# Redesigning a minibinder against an Imm42 family immunity protein

The surface this binder covers is largely helical, with acidic patches lying beside aromatic and aliphatic side chains. It belongs to the target, an Imm42 family immunity protein from Eikenella corrodens, or possibly one domain of it. The binder has 82 residues and three helices.

Target sequence: MIFGDPYKFAIQFDFVNDWIGLDGEGIFSLIVNGNYHPDYLPNQSITILDCFDSLNYKIYNLENKRNNDELFNLNKDLSFKKMNLLLENLHVIDEVTKFFEESVLDIPEIMTNKNYIWILYSMNSEKIIFRNSKGMVEELIFNRGYCYSVIYSALKWAKKYYSSSGMFDNIV

Starting binder: SKKEIEKALYATTFKIHLYVIQLKDLSEEAKKTAKKIHRKGRRAINKNAPEEELKELLEEAEKVKDKLLKALLKQKEEEAKK

Here is the predicted structure of the unmutated complex.
């Protein structure tokens, strides 16, 4: 299954096993400008429900996100470097932690390295900044709300699929 | 309040994940422990678990976070000497 445009931002997942498992095992990827995250063929299955658990809280933060005109308007390499330096100082104050919670697409099940996907906002625009498979920093600009709409659509499907389990009863 | 505990638990599990990514020599046992508490915490939040369960998970998650942070700070000190 795929949600969104893979040449912009998309979510792709497929169940590997056909059994009705509570959690589901398979392949889960974020796709940014045709770049898969993770950028390798998985040699082990991912728990699909765990990925949707991580996305469920993230969508609330994306809905109520703040502008960051300074980082948005900065050169992509400098912006990416500056945000990664803030990550190295996350032990200092809770404000740094909150910034990361609001700005990074963090799915621990598929992101096991420092290849963070950052989302920034300015006026009616949103920007994704990421490191591609060649290790180069890239950026894309969308109309504000695009990434939210993709994530919302995937979660709406997941909430139906898991509806009998009560896994998403909390409105965060 | 319960919402404050949920936010703290999510923030703590977020830090656990970020520390795991940054640590170079983390044992497989420590990685499994971190993954387990992250999973438990986020599932409990999404299932609207009772406040008492969330408090217990938060205490457990903070212990894991503190251990990882100690290791990360040691790693950063060693890297700064290079």
């Amino acid at each position: 299954m795929i949600f969104g445009d893979p040449y912009k931002f998309a979510i792709q997942f497929d169940f590997v096993n056909d059994w009705i498992g509570l959690d589901g095992e398979g392949i889960f990827s974020l796709i940014v400008n045709g770049n898969y995250h993770p950028d390798y063929l998985p040699n082990q299955s991912i728990t699909i429900l765990d990925c949707f658990d991580s996305l469920n809280y993230k969508i609330y933060n994306l809905e109520n996100k703040r502008n960051n005109d300074e980082l948005f308007n900065l050169n992509k390499d400098l912006s990416f470097k500056k945000m990664n330096l803030l990550l190295e100082n996350l032990h200092v104050i809770d404000e740094v932690t909150k910034f990361f919670e609001e700005s990074v697409l963090d799915i621990p099940e598929i992101m096991t390295n420092k290849n963070y996907i950052w989302i920034l906002y300015s006026m009616n625009s949103e920007k994704i900044i990421f490191r591609n498979s060649k290790g180069m920093v890239e950026e894309l600009i969308f109309n504000r709300g695009y990434c939210y709409s993709v994530i919302y659509s995937a979660l709406k499907w997941a909430k139906k699929y898991y509806s009998s389990s009560g896994m998403f009863d909390n409105i965060v | 309040s319960k919402k404050e505990i949920e936010k703290a638990l999510y923030a703590t599990t977020f830090k656990i994940h970020l520390y795991v990514i940054q640590l170079k020599d983390l044992s497989e046992e420590a990685k499994k422990t971190a993954k387990k508490i992250h999973r438990k915490g986020r599932r409990a939040i999404n299932k609207n678990a009772p406040e008492e369960e969330l408090k217990e998970l938060l205490e457990e998650a903070e212990k894991v976070k503190d251990k990882l942070l100690k290791a990360l700070l040691k790693q950063k000190e060693e890297e700064a000497k290079k």

All structures and binding changes here are computed, not measured. Target residues are always labelled as such, and all others belong to the binder.

## I21F and H38L

I21, in helix 1, rests against target T112, N113 and Y116, while H38, in helix 2, meets target P108. Does this variant retain, exceed or fall short of the starting design's predicted binding?

Result: It falls short and is dropped. F21 trades target Y116 for target M111, and L38 only grazes target P108. Poorer fit at either position could be responsible.

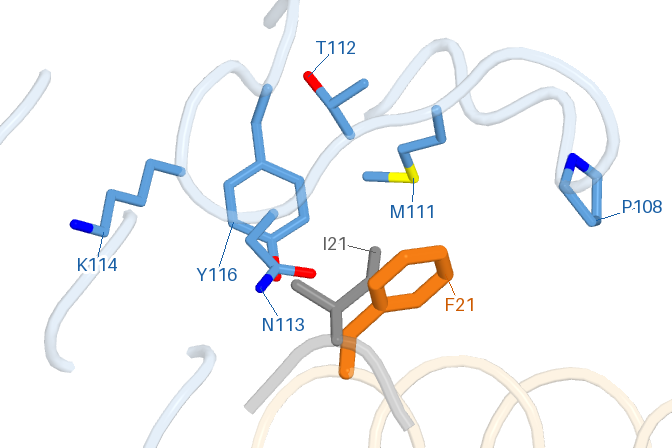
I21F near target M111, T112, N113 and Y116, with the old side chain gray, the new one orange and target residues blue. Dashes in these pictures mark polar contacts in a single prediction; a bond that most other predictions lack is treated as absent in the text.

## I45M and L69I

I45, in helix 2, makes a backbone hydrogen bond to target N170, and L69, in helix 3, leans on target H91. Do these replacements strengthen binding?

Result: No, predicted binding weakens, so the starting design stays. M45 meets target Y57, but the backbone bond goes and I69 has no steady partner. These losses may outweigh the new packing.

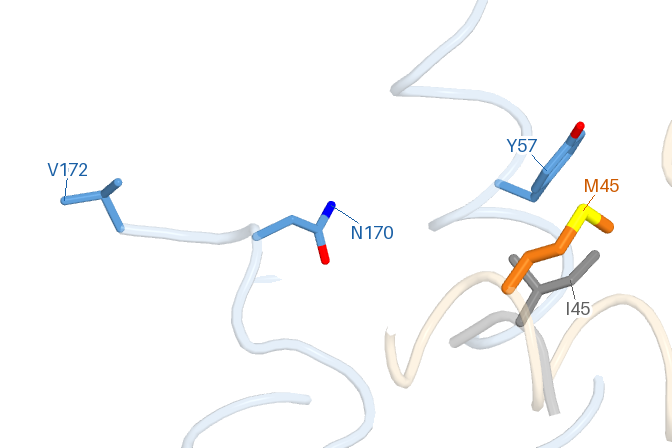
I45M beside target Y57, N170 and V172.

## R39M, I45W and L73G

R39, in helix 2, forms salt bridges with target D23 and D50. I45 bonds to target N170, and L73, in helix 3, touches target H91. Should this variant bind worse than the starting design?

Result: Yes, it is predicted to bind far worse and is dropped. No reliable pose emerges. Lost charge pairing, a bulky tryptophan and a helix-loosening glycine are all plausible causes.

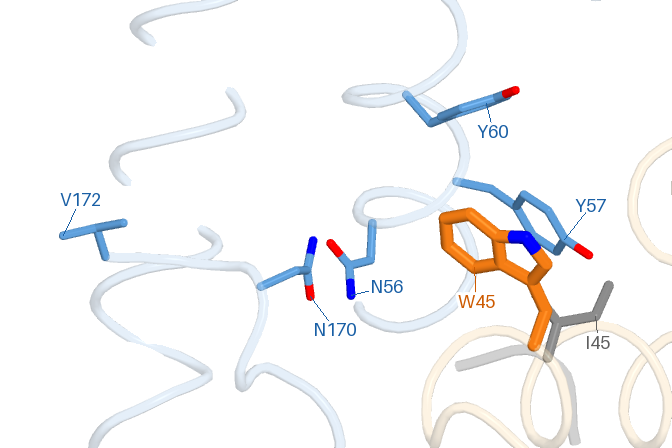
I45W near target N56, Y57 and Y60.

## H17Q, N48Q and K76T

H17, in helix 1, lies against target P108 and M111, and loop residue N48 against target N170. K76, in helix 3, hydrogen-bonds to the backbone of target E88. Do these replacements raise, lower or preserve binding?

Result: They raise predicted binding, giving the best design so far. Q17 keeps target M111, Q48 brushes target V172, and T76 has no steady partner. Elsewhere, Y19 meets target H91, and N46 and K47 gain backbone bonds to target V172 and N170. These indirect changes may help, but no single replacement can be credited.

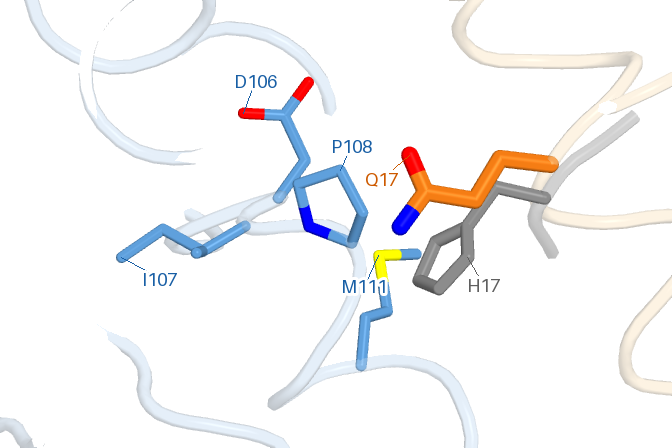
H17Q beside target D106, P108 and M111.

## E6W, K15A, R39S and R42I

In helix 1, E6 and K15 lightly touch target Y57 and T97, respectively. In helix 2, R39 pairs with target D50, while R42 pairs with target D106 and hydrogen-bonds to target S54. Is this variant a stronger or weaker binder than the best design so far?

Result: A far weaker one in the prediction, with no dependable pose, and it is dropped. Removing both arginines probably leaves the target's acids without partners, though the other replacements may contribute.

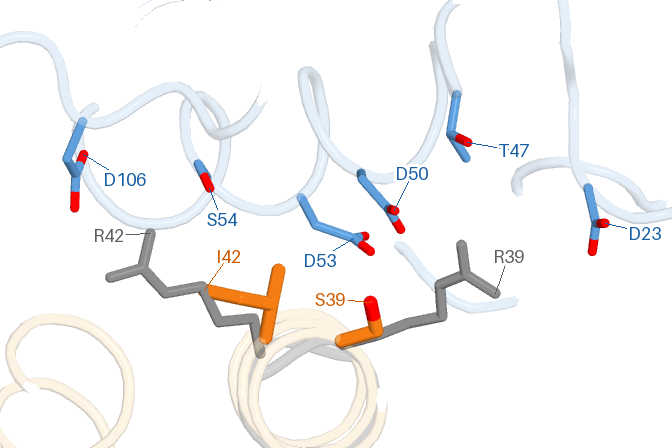
R42I and R39S, laid onto the earlier design's pose, near target D50, S54 and D106.

## E6I and N46S

E6 grazes target Y57. N46, in helix 2, hydrogen-bonds to target N56 and the backbones of target D53 and V172. Is this a gain, a loss or a wash?

Result: A predicted gain, and both replacements carry forward. I6 settles against target Y57 and Y60. S46 hydrogen-bonds to target D53 and pairs backbones with target F168, while R43 and K47 reach target M167. A small serine may let the target's tail nestle closer, although its effect cannot be separated from that of I6.

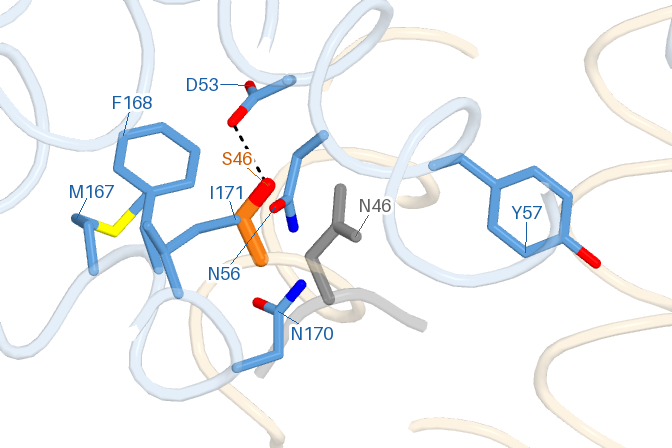
N46S among target D53, N56, M167 and F168.

## R43W and S46R

R43, in helix 2, forms salt bridges with target D23, D50 and D53, and S46 bonds to target D53 and F168. Does this variant retain, exceed or fall short of the binding of the best design so far?

Result: Its predicted binding falls far short, and it is dropped. The binder shifts, with R46 taking over target D23 and D50 and W43 hardly reaching target D23. F14 also loses some packing. The position of the positive charge seems to matter as well as its presence.

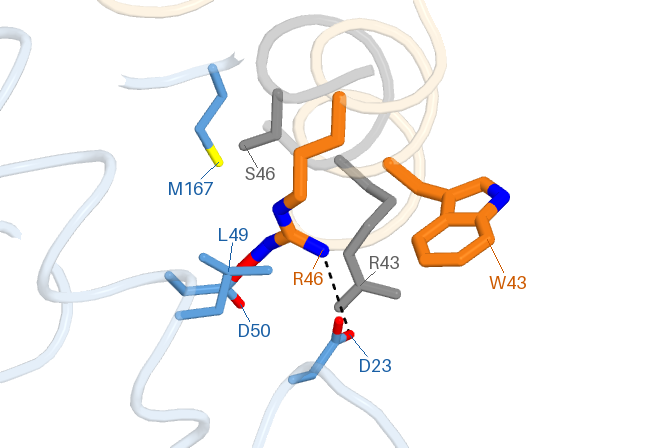
S46R and R43W near target D23, L49, D50 and M167, with the old binder laid onto the new pose.

## A11P and L72A

A11, in helix 1, skims target E101, and L72, in helix 3, rests on target H91. Do these replacements bring stronger binding?

Result: No, predicted binding about matches the best design so far, which stays. P11 makes only light contacts, and A72 meets target L90. New contacts from Y10 and F14 may offset lost packing on target H91. Proline usually strains a helix, but no net cost shows here.

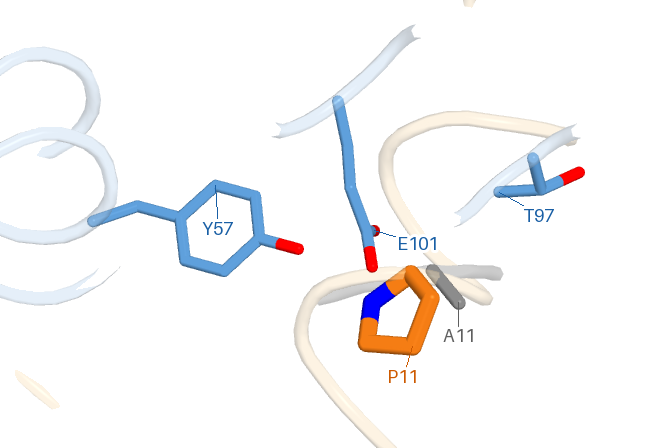
A11P near target Y57, T97 and E101.

## A11Y, Y19R, I21V and K47R

Along helix 1, A11 skims target E101, Y19 meets target H91, and I21 sits among target M111, T112, K114 and Y116. K47, in helix 2, touches target M167. Should this variant bind worse than the best design so far?

Result: Yes, far worse by prediction, so it is dropped. Y11 and R19 make only glancing contacts, and R47 keeps target M167. V21 has no steady partner, and L69 and L72 lose target H91. Valine may be too short for the patch that isoleucine fills, though it is not tested alone.

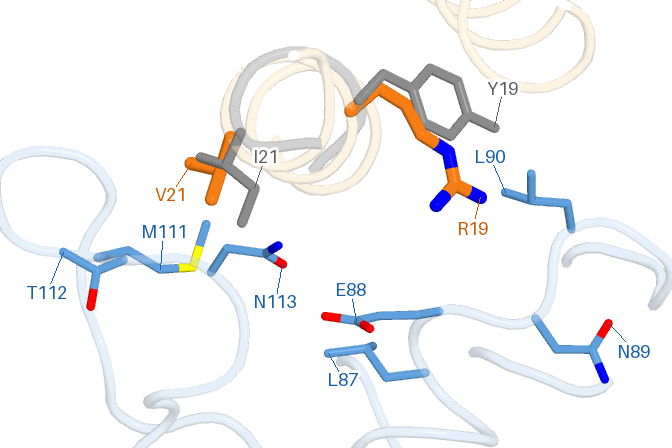
I21V and Y19R near target L90, M111 and T112.

## F14Y, Y19A and K35L

F14, in helix 1, nestles among target L87, F100, E101, V104 and D106. Y19 meets target H91, and K35, in helix 2, brushes target E109. Do these replacements raise, lower or preserve binding?

Result: They sharply lower predicted binding and are dropped. There is no trustworthy pose to explain why. One possibility is that the tyrosine hydroxyl fits poorly in the partly hydrophobic pocket around position 14.

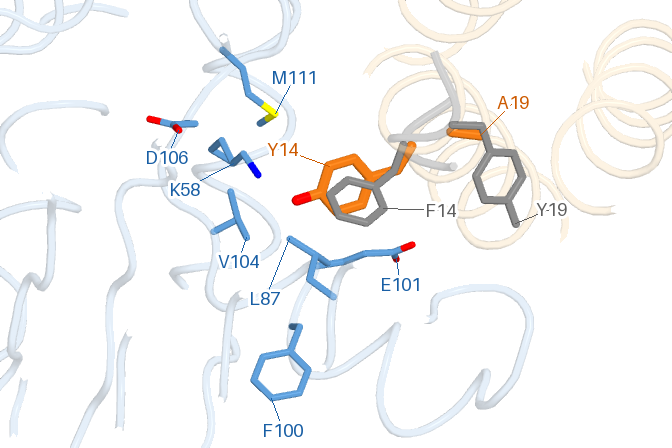
F14Y and Y19A with target L87, F100, V104 and D106.

## I6F, R39L, S46Y and L72N

I6 lies against target Y57 and Y60, and R39 pairs with target D50. S46 bonds to target D53 and F168, and L72 touches target H91. Is this variant a stronger or weaker binder than the best design so far?

Result: It is predicted to be far weaker, cannot be placed reliably, and is dropped. Losing the R39 salt bridge and crowding position 46 are both reasonable suspects.

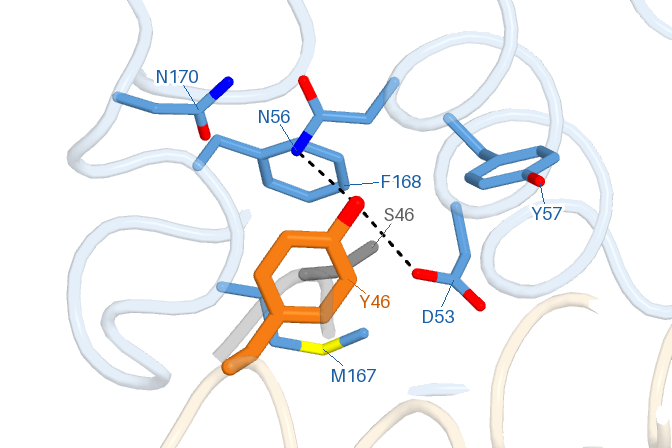
S46Y near target D53, N56, M167 and F168.

## A11H, R43V and S46Y

A11 grazes target E101, R43 pairs with target D23, D50 and D53, and S46 bonds to target D53 and F168. Gain, loss or wash?

Result: A large predicted loss, with no convincing pose, so the variant is dropped. Valine cannot form salt bridges, and tyrosine may again be too large at position 46.

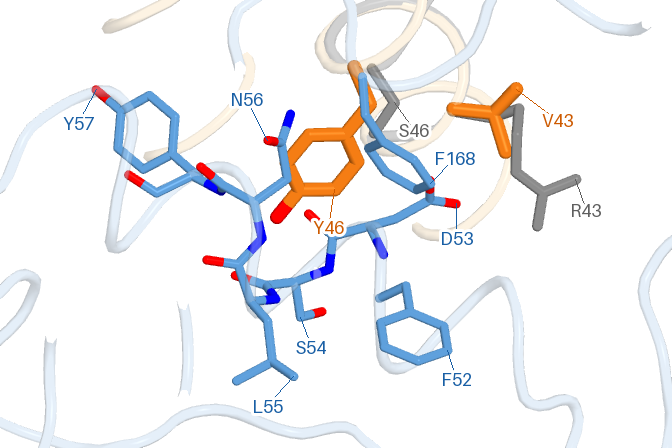
S46Y and R43V, laid onto the earlier design's pose, near target D53, N56 and F168.

## F14H and L18R

F14 fills the pocket around target F100. A helical turn away, L18 rests on target L87 and L90. Does this variant retain, exceed or fall short of the binding of the best design so far?

Result: Its modelled binding falls far short, and it is dropped. In a shifted pose, H14 meets target Y57 and P108 and hydrogen-bonds to target D106, while R18 pairs with target E101 and D106. These polar bonds apparently cannot make up for the original hydrophobic packing.

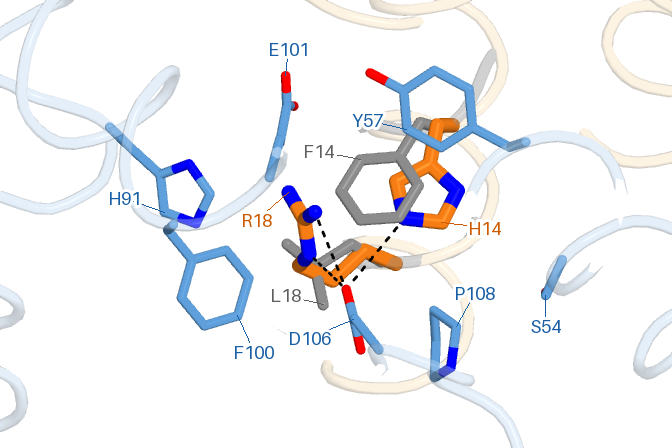
F14H and L18R near target Y57, F100, E101 and D106, with the old binder laid onto the new pose.

## I6V and Q22K

I6 touches target Y57 and Y60, and Q22, further along helix 1, touches target E88. Do these replacements bring stronger binding?

Result: No, computed binding is about level with the best design so far, which stays. V6 loses steady contact, while K22 adds a hydrogen bond to the backbone of target E88 and Y10 picks up target Y60. Either the changes balance or packing at position 6 matters little.

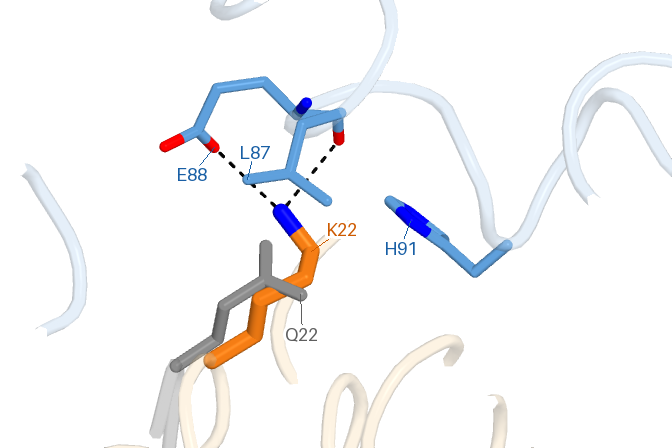
Q22K beside target L87, E88 and H91.

## F14L, Y19K and L73Y

F14 occupies its pocket, Y19 rests on target H91, and L73 only brushes that histidine. Should this variant bind worse than the best design so far?

Result: No, it is expected to bind about the same, and it is not carried forward. L14 contacts target L87, L90 and D106, while K19 and Y73 touch the target only lightly. This suggests that position 14 needs hydrophobic character more than an aromatic ring.

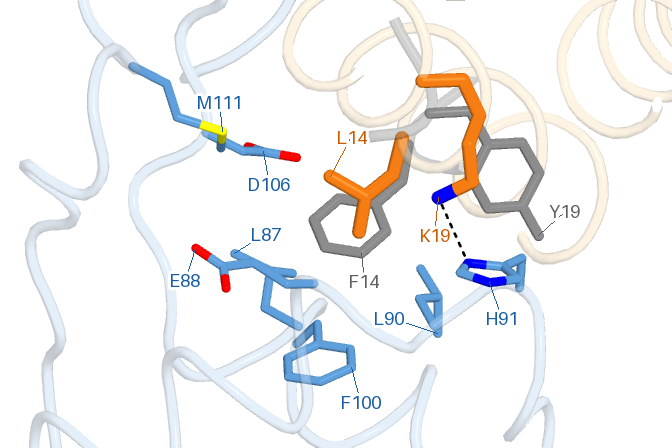
F14L and Y19K near target L87, L90, H91 and D106.

## I6Q, Q48N, L72M and K82Q

I6 lies against target Y57 and Y60, Q48 grazes target Y60, and L72 meets target H91. The terminal K82 has no steady partner. Do these replacements raise, lower or preserve binding?

Result: They raise predicted binding, and all carry forward. M72 keeps target H91, Q6 only skims target Y57, and N48 and Q82 make no lasting contact. R42 gains a hydrogen bond to the backbone of target D106, which may help, but the contacts do not clearly explain the gain.

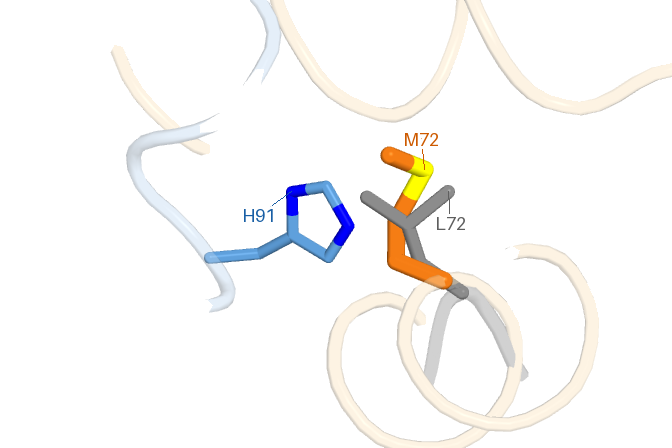
L72M beside target H91.

## K35E, I45Y and S46Y

K35 brushes target E109, I45 rests on target Y57, and S46 bonds to target D53 and F168. Is this variant a stronger or weaker binder than the best design so far?

Result: A far weaker one in the prediction, and it is dropped. E35 and Y45 have no steady partners. In a shifted pose, Y46 lodges among target L22, L49, D50, D53 and M167, while F14 loses target L87 and V104. Making room for tyrosine may pull the rest of the interface out of place.

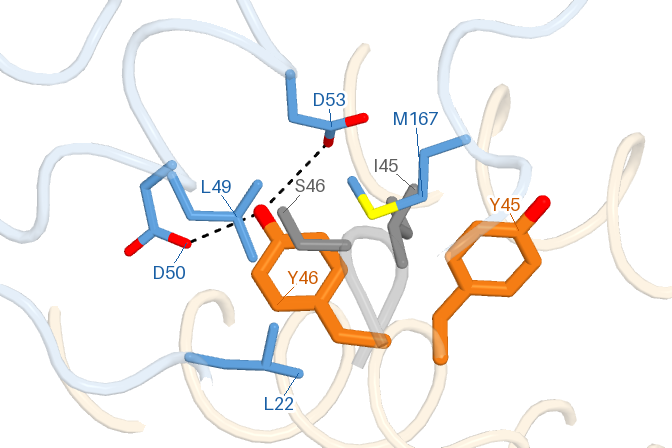
S46Y and I45Y near target L49, D50, D53 and M167, with the old binder laid onto the new pose.

## The final design: E6Q, H17Q, N46S, L72M, K76T and K82Q

The overall best is the variant that adds I6Q, Q48N, L72M and K82Q, which returns position 48 to its original asparagine. It is predicted to bind far better than the starting design, with a confidently modelled interface.

Final binder: SKKEIQKALYATTFKIQLYVIQLKDLSEEAKKTAKKIHRKGRRAISKNAPEEELKELLEEAEKVKDKLLKAMLKQTEEEAKQ

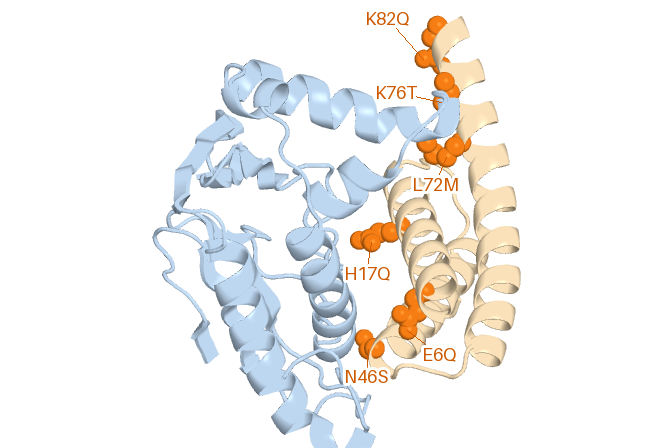
The final complex, with the target pale blue, the binder pale orange and side chains that differ from the start as orange spheres.

## What this target wants from a binder

Every variant combines replacements, so preferences at single positions are inferences. On helix 1, the predictions favor hydrophobic packing: phenylalanine or leucine at 14, leucine at 18 against target L87 and L90, and isoleucine at 21 against target M111, T112 and Y116.

On helix 2, they favor arginines at 39, 42 and 43, facing target D23, D50, D53 and D106. They also favor isoleucine at 45 and a small polar serine at 46, beside target D53 and F168. Helix 3 covers target H91 with L69, M72 and L73, although positions 72 and 73, like 6 and 19, tolerate some variety.

The predictions argue against removing those arginines, putting polar groups at 14 or 18, resizing I21, or placing bulky side chains at 45 or 46, even when doing so creates new contacts.